# Edits to a minibinder against an Actinomycetes polyketide cyclase family protein

The target was an Actinomycetes protein annotated as "polyketide cyclase / dehydrase and lipid transport", or possibly one domain of it.

Target sequence: MPDIDVVDSTWICARPAVVAAMVADPVNWRRWWPELDLLPDEWRGDRGMRWTVRADSSGNSGSMEVWLEPALDGVVLHYFLRLDAAGGRPMTRRRRVRLSDVHRRRAKRSFWALADQLDPGRWTRVGAPRG

Starting binder: SAREEAREIIEKFRKKFEKLREVIEKLRDELETREEKKAFFSKMVDELVKIERKFRREMAEVVAAAKDPDEAEEFRELAREVMEEAAYRVFSRP

Predicted starting complex, target first:
């Protein structure tokens, strides 16, 4: 089990191809994940993409994936980040949970920003979620 | 009235969407592998779609019972808003 193990899902009111194009654009990776040193690993068209994570800000490394699943009138963006600490030394459970949550929240802010970009005014219609 | 029925249907289905959100929140941290997580979230998306289809079916009856075309469109818009809210909330974490 990786030291950092993030899973997150965000529904976006946009066509899968539109979201996939945004995910595949390296300009967006630098905006969304400025703390990650990413190497594209596999492009899956409208289904998303995988990356090798060469390092985060603390030197952790591993893999990242976006999987896009069409649903309702939009797409669910499923996000996976799996990192291990350098040096092979396992983290405590408490530290793993805390650091995973830090990574999850940073990524989630970017996915809400993407949702706002592709569905302008969504919060006028449905109200902003807390957190 | 059709309006009263619409409110009752919306409240019933908001509760169903909230229950689905609770199931997702409770169970996501019990999964270990990427494959288990993908299977779980795919199943949760399938459940969301099933609930949505039932909701649309019940709301279609209320739309048909609306007093005029303006009220029918209002009910369609309410249904759309409820589904967008559910889609954005069901997978949300604080």
């Amino acid at each position: 089990m990786p030291d950092i193990d993030v899973v997150d899902s965000t529904w976006i009111c946009a066509r899968p191809a539109v979201v996939a194009a945004m995910v595949a654009d390296p300009v967006n990776w630098r905006r969304w994940w400025p703390e990650l040193d990413l190497l594209p690993d596999e492009w899956r068209g409208d289904r998303g993409m995988r990356w090798t994570v060469r390092a985060d800000s603390s030197g952790n490394s591993g893999s990242m994936e976006v999987w896009l699943e069409p649903a309702l009138d939009g797409v669910v963006l499923h996000y996976f980040l799996r990192l291990d600490a350098a040096g092979g030394r396992p983290m405590t459970r408490r530290r793993r949970v805390r650091l995973s949550d830090v990574h999850r929240r940073r990524a989630k802010r970017s996915f809400w920003a993407l949702a706002d970009q592709l569905d302008p005014g969504r919060w006028t219609r449905v109200g902003a979620p807390r957190g | 009235s059709a309006r009263e029925e619409a409110r009752e249907i919306i409240e019933k289905f908001r509760k169903k969407f909230e229950k689905l959100r609770e199931v997702i929140e409770k169970l996501r941290d019990e999964l270990e592998t990427r494959e288990e997580k993908k299977a779980f979230f795919s199943k949760m998306v399938d459940e969301l779609v099933k609930i949505e289809r039932k909701f649309r079916r019940e709301m279609a009856e209320v739309v048909a019972a609306a007093k005029d075309p303006d009220e029918a469109e209002e009910f369609r818009e309410l249904a759309r808003e409820v589904m967008e809210e559910a889609a954005y909330r069901v997978f949300s974490r604080p």

All structures and binding effects described here came from computation, not experiment.

## R to E at position 53 and Y to Q at position 88

This candidate was a far poorer predicted binder than the starting design. Binder R53 had no stable target contact, whereas Y88 had rested against target W11, W112 and R122 and hydrogen-bonded to D119. The candidate could not be placed reliably, plausibly because the ring was lost, though neither edit was isolated.

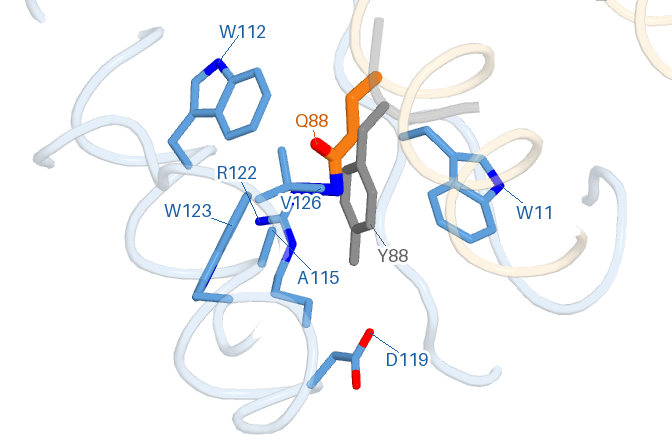
Y to Q at position 88, with the old side chain gray, the new one orange, and target residues including W11, W112, D119 and R122 blue. Only one of the repeated predictions is pictured each time, with dashes for its possible hydrogen bonds; the text counts only contacts that most of the models share.

## E to Q at position 52

The edit underperformed badly in silico. Binder E52 had touched only target L72, yet its neutral counterpart left no dependable binding mode. That hydrophobic contact did not explain so large a loss.

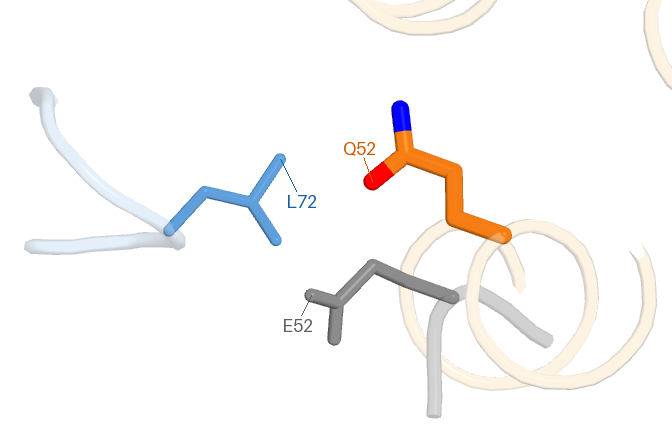
E to Q at position 52, beside target L72.

## E to H at position 84

Histidine made a far better predicted binder, which became the working design. Binder E84, in the third helix, had formed a salt bridge with target R125. H84 instead packed against target W11, C13 and R122 and hydrogen-bonded to D119 and R125, suggesting that a polar ring suited this mixed surface.

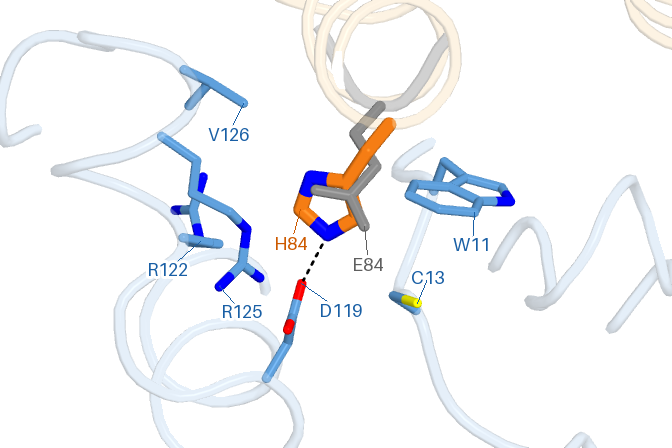
E to H at position 84, among target W11, C13, D119, R122 and R125.

## S to H at position 42 and E to N at position 81

The pair outperformed the working design in silico and was kept. Binder H42 preserved serine's hydrogen bond to target E69 and added packing against W67 and E69. Where binder E81 had grazed target R125, N81 lay against it and hydrogen-bonded to the V126 backbone. Either edit could have supplied the gain.

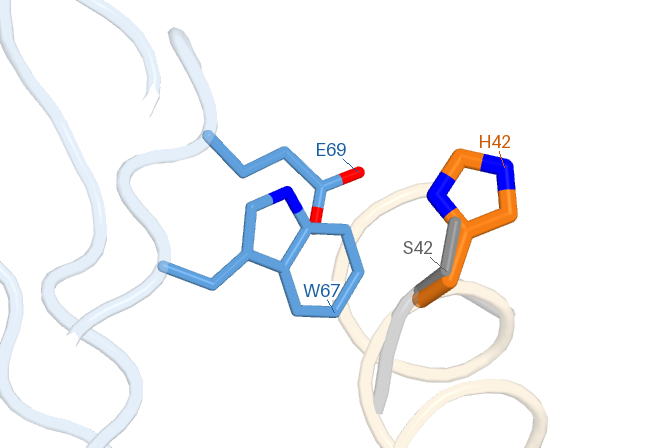
S to H at position 42, near target W67 and E69.

## R to N at position 28, V to W at 82, H to L at 84 and E to Y at 85

This candidate was a poorer predicted binder. Binder position 28 lost a salt bridge with target D8 and a hydrogen bond to the V7 backbone. Binder L84 still met target W11 but lacked histidine's hydrogen bond, by then directed at D73. Binder W82 brushed target P129, and binder Y85 reached target A128. The lost polar contacts may have outweighed this added packing.

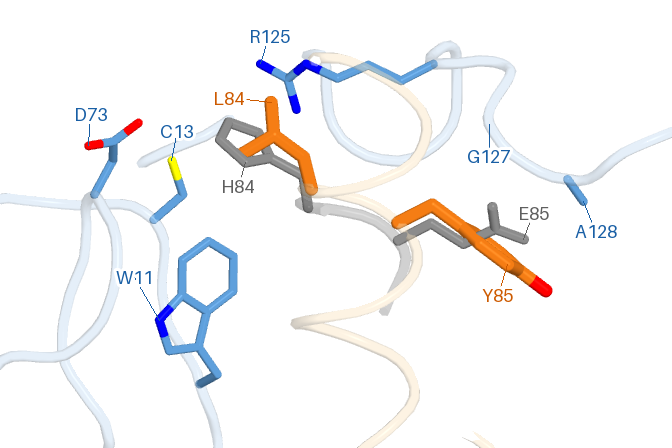
H to L at position 84 and E to Y at 85, with target W11, D73, R125 and A128.

## F to Q at position 91

Glutamine gave a far poorer predicted binder. Binder F91 had packed against target S9, with its backbone hydrogen-bonded to K108. No reliable complex emerged, suggesting that this site needed a nonpolar side chain.

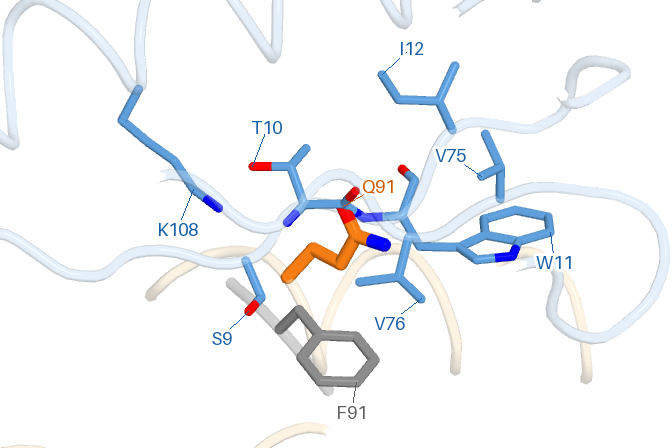
F to Q at position 91, overlaid on the earlier pose near target S9, W11, V76 and K108.

## V to S at position 82 and A to W at position 87

Together these edits greatly underperformed in silico. Binder position 82 made no lasting contact in either form. The small binder A87 had sat against target W11, whereas W87 found no stable partner and the binder adopted another pose, possibly because tryptophan did not fit.

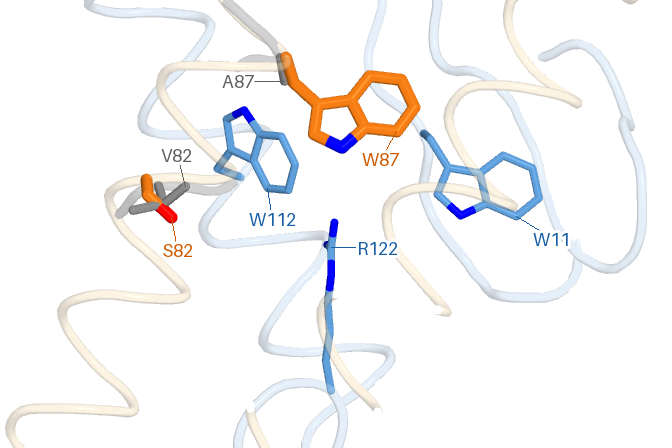
A to W at position 87 and V to S at 82, with the old binder overlaid on the new pose near target W11, W112 and R122.

## R to Q at position 80

The candidate performed about the same in silico and was not retained. Binder Q80 turned arginine's marginal contact with target D73 into a hydrogen bond. The loss of binder F91's backbone bond to target K108 may have offset this.

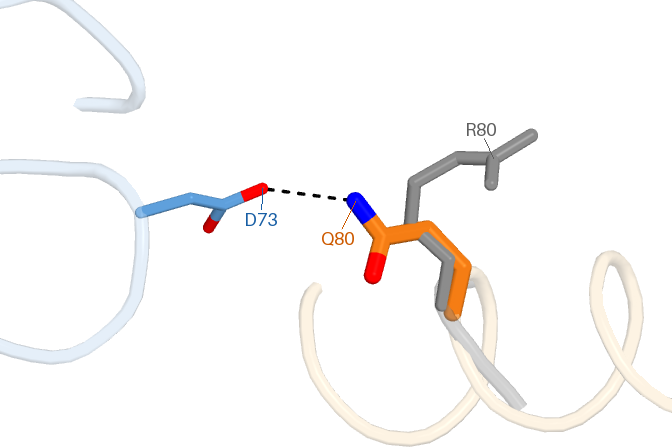
R to Q at position 80, beside target D73.

## E to S at position 32, N to D at 81, Y to A at 88 and F to A at 91

The result was a far poorer predicted binder, without a credible pose. Binder E32 had contacted target M1, and binder N81 had engaged target R125 and V126. The alanines removed rings that had covered target W11, R122 and S9, a likely cause that could not be separated from the other edits.

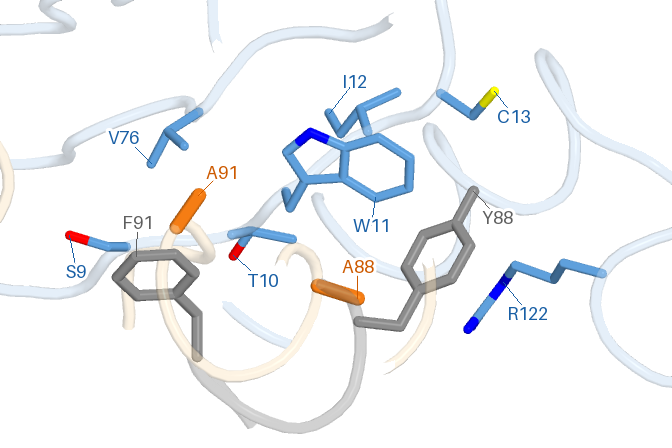
Y to A at position 88 and F to A at 91, overlaid on the earlier pose near target S9, W11 and R122.

## V to M at position 45

Methionine underperformed valine in silico. Binder V45 had packed against target E69 and V76, and M45 exchanged the V76 contact for A71. Binder F41 and H42 also lost packing against target S9 and E69, respectively, so the longer side chain may have unsettled the second helix's fit.

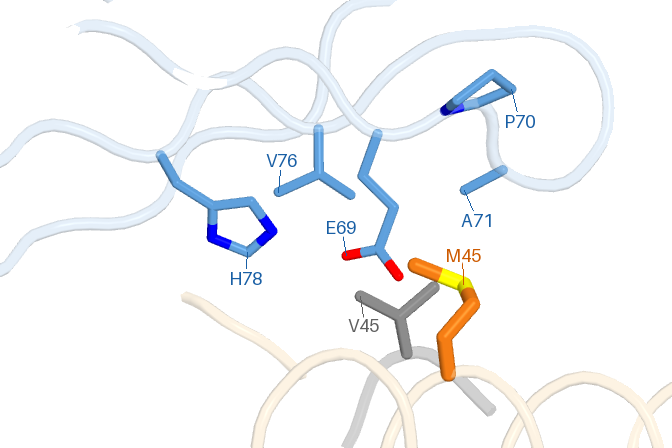
V to M at position 45, among target E69, A71 and V76.

## V to P at position 45 and Y to W at position 88

This pair produced a far poorer predicted binder. Binder P45 retained target E69 but lost V76. Binder W88 met target W112 and R122, but gave up tyrosine's W11 packing and hydrogen bonds to D119 and the C13 backbone. Those losses, or proline straining the helix, could have been responsible.

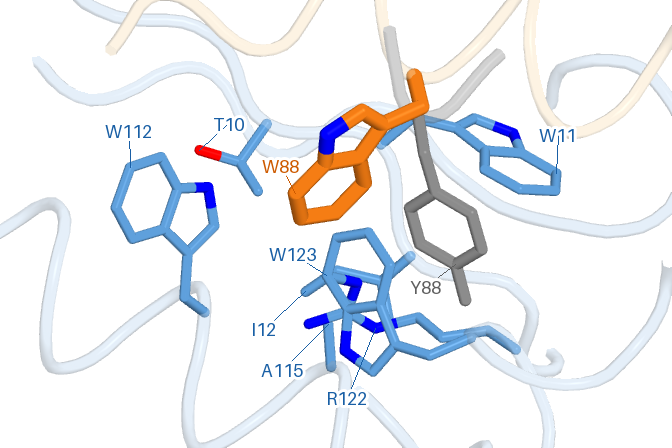
Y to W at position 88, with target W11, W112 and R122.

## S to D at position 92

Aspartate gave a comparable predicted binder and was not adopted. Binder D92 lay more fully against target W112 than serine had, while binder F91 lost its backbone bond to target K108, perhaps an even trade.

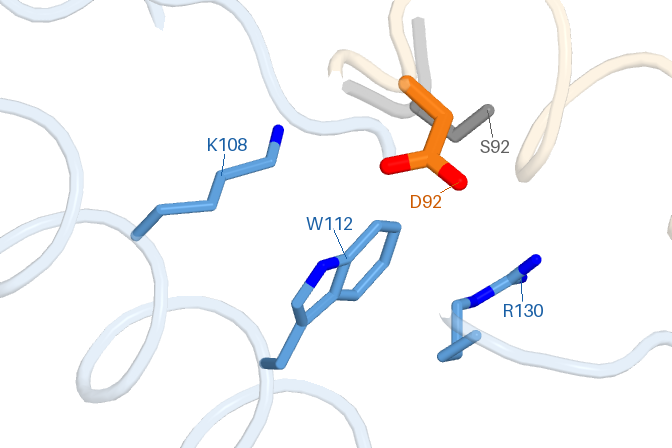
S to D at position 92, near target K108 and W112.

## I to D at position 10

This candidate roughly matched the working design in silico and was set aside. Binder position 10 lost its contact with target P129, and contacts shifted around binder H42, M83 and H84. The P129 contact appeared dispensable.

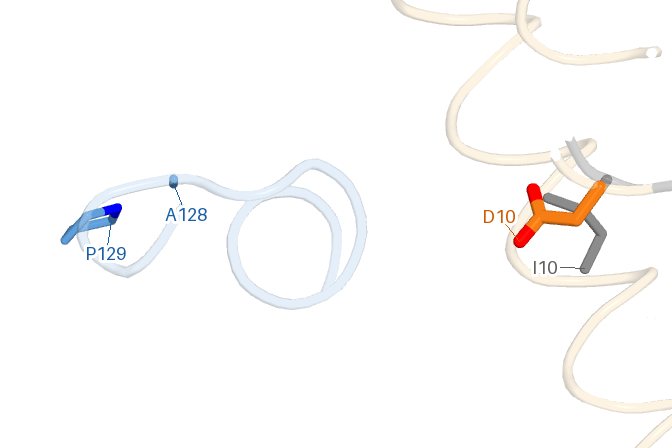
I to D at position 10, near target A128 and P129.

## E to R at position 73, E to A at 77, F to L at 91 and P to N at 94

The combination was a better predicted binder and became the working design. Binder positions 73 and 77 had no persistent target contacts before or after, and N94 kept proline's backbone hydrogen bond to target R104. Where binder F91 had engaged target S9 and K108, L91 packed against W11 and V76 and bonded to S9 through its backbone. Leucine may have fitted better, but its contribution was not isolated.

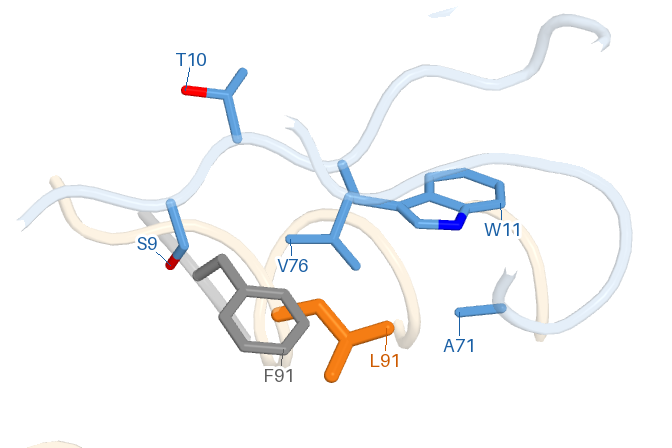
F to L at position 91, among target S9, W11 and V76.

## T to D at position 33 and L to K at position 91

The candidate underperformed severely in silico and had no trustworthy pose. Binder T33 had lacked a regular partner, whereas K91 put a charge where leucine had met target W11 and V76. As with glutamine, lost nonpolar packing was a plausible cause, though binder D33 may have contributed.

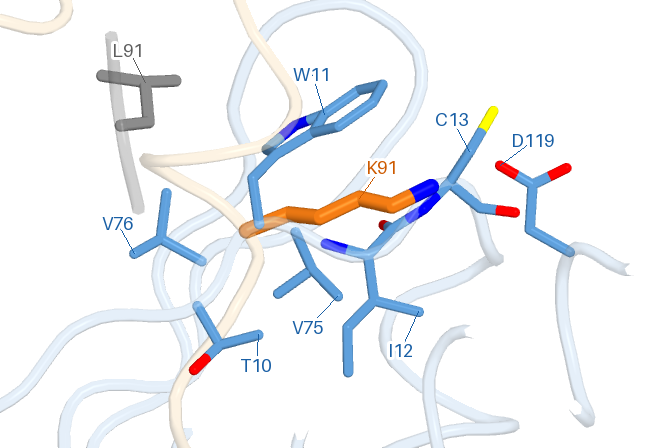
L to K at position 91, overlaid on the earlier pose near target W11 and V76.

## R to Y at position 34

Tyrosine made a poorer predicted binder. Binder Y34 kept the packing against target F80 but replaced arginine's salt bridge to E65 with a hydrogen bond and packing. The charge pair seemed worth more than relief from repulsion by nearby target R50.

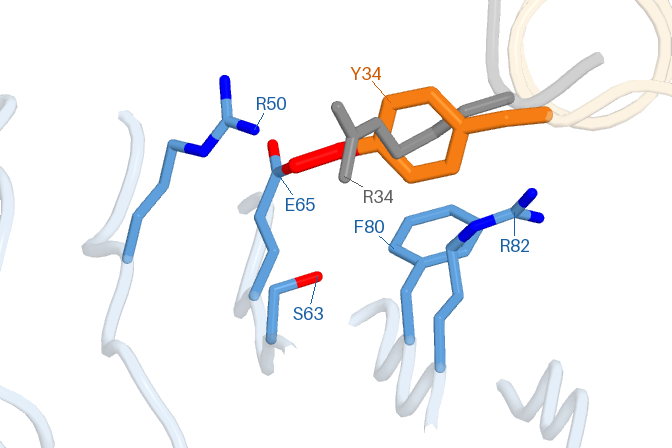
R to Y at position 34, with target R50, E65 and F80.

## E to D at position 11 and E to R at position 52

These edits underperformed by a wide margin in silico. Binder position 11 held no stable contact either way. Binder R52 kept glutamate's contact with target L72 and even gained a salt bridge to D73, while binder R28 lost target V7. The contacts did not account for a decline this large.

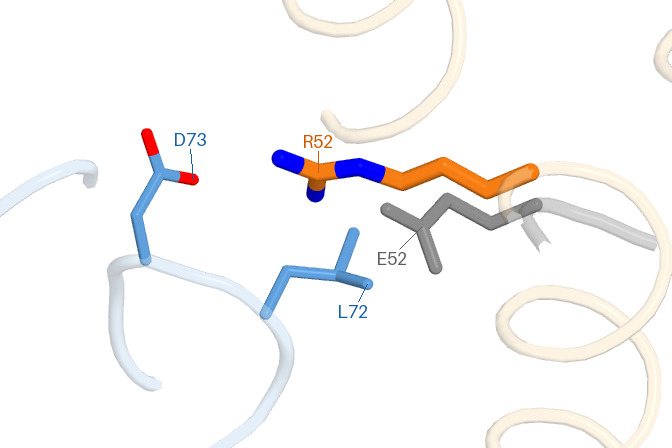
E to R at position 52, beside target L72 and D73.

## The retained edits and what the predictions favored

The best design was a far better predicted binder than the start, with a confidently modelled interface. It carried S to H at position 42, E to R at 73, E to A at 77, E to N at 81, E to H at 84, F to L at 91 and P to N at 94.

Final binder: SAREEAREIIEKFRKKFEKLREVIEKLRDELETREEKKAFFHKMVDELVKIERKFRREMAEVVAAAKDPDEAREFRALARNVMHEAAYRVLSRN

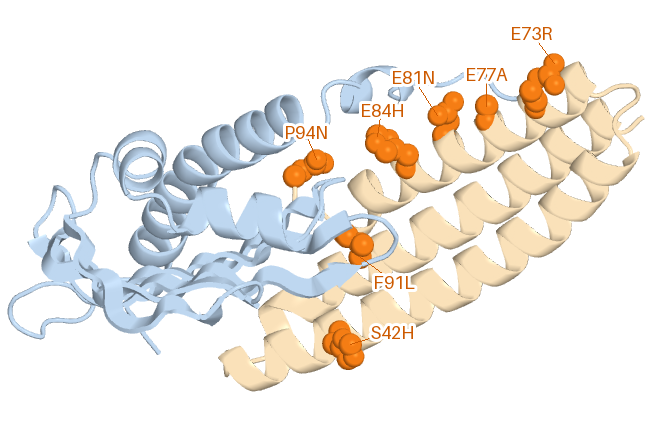
The whole final complex, with the target pale blue, the binder pale orange and side chains differing from the start as orange spheres.

The predictions favored a third helix fitted closely around target W11. On the binder, this meant histidine at 84, the only edit to give a gain alone, a small residue at 87, tyrosine at 88 to combine packing with hydrogen bonds, and leucine or phenylalanine at 91. The preferences at 87 and 88 rested on combined edits. The binder's tail, positions 92 to 94, added hydrogen bonds to target V7, S9, W11, R104 and K108.

Along the binder's second helix, the favored design paired basic R34, K37 and K38 with target E65 and D5. Binder F41, V45 and L48 provided nonpolar packing, and H42 hydrogen-bonded to target E69. Glutamate was preferred at binder position 52, for reasons the contacts left unclear.

The predictions argued against polar or charged side chains at binder position 91, methionine at 45, tyrosine at 34 and loss of the acid at 52. Less directly, they disfavored proline at 45, bulk at 87 and replacing the tyrosine at 88.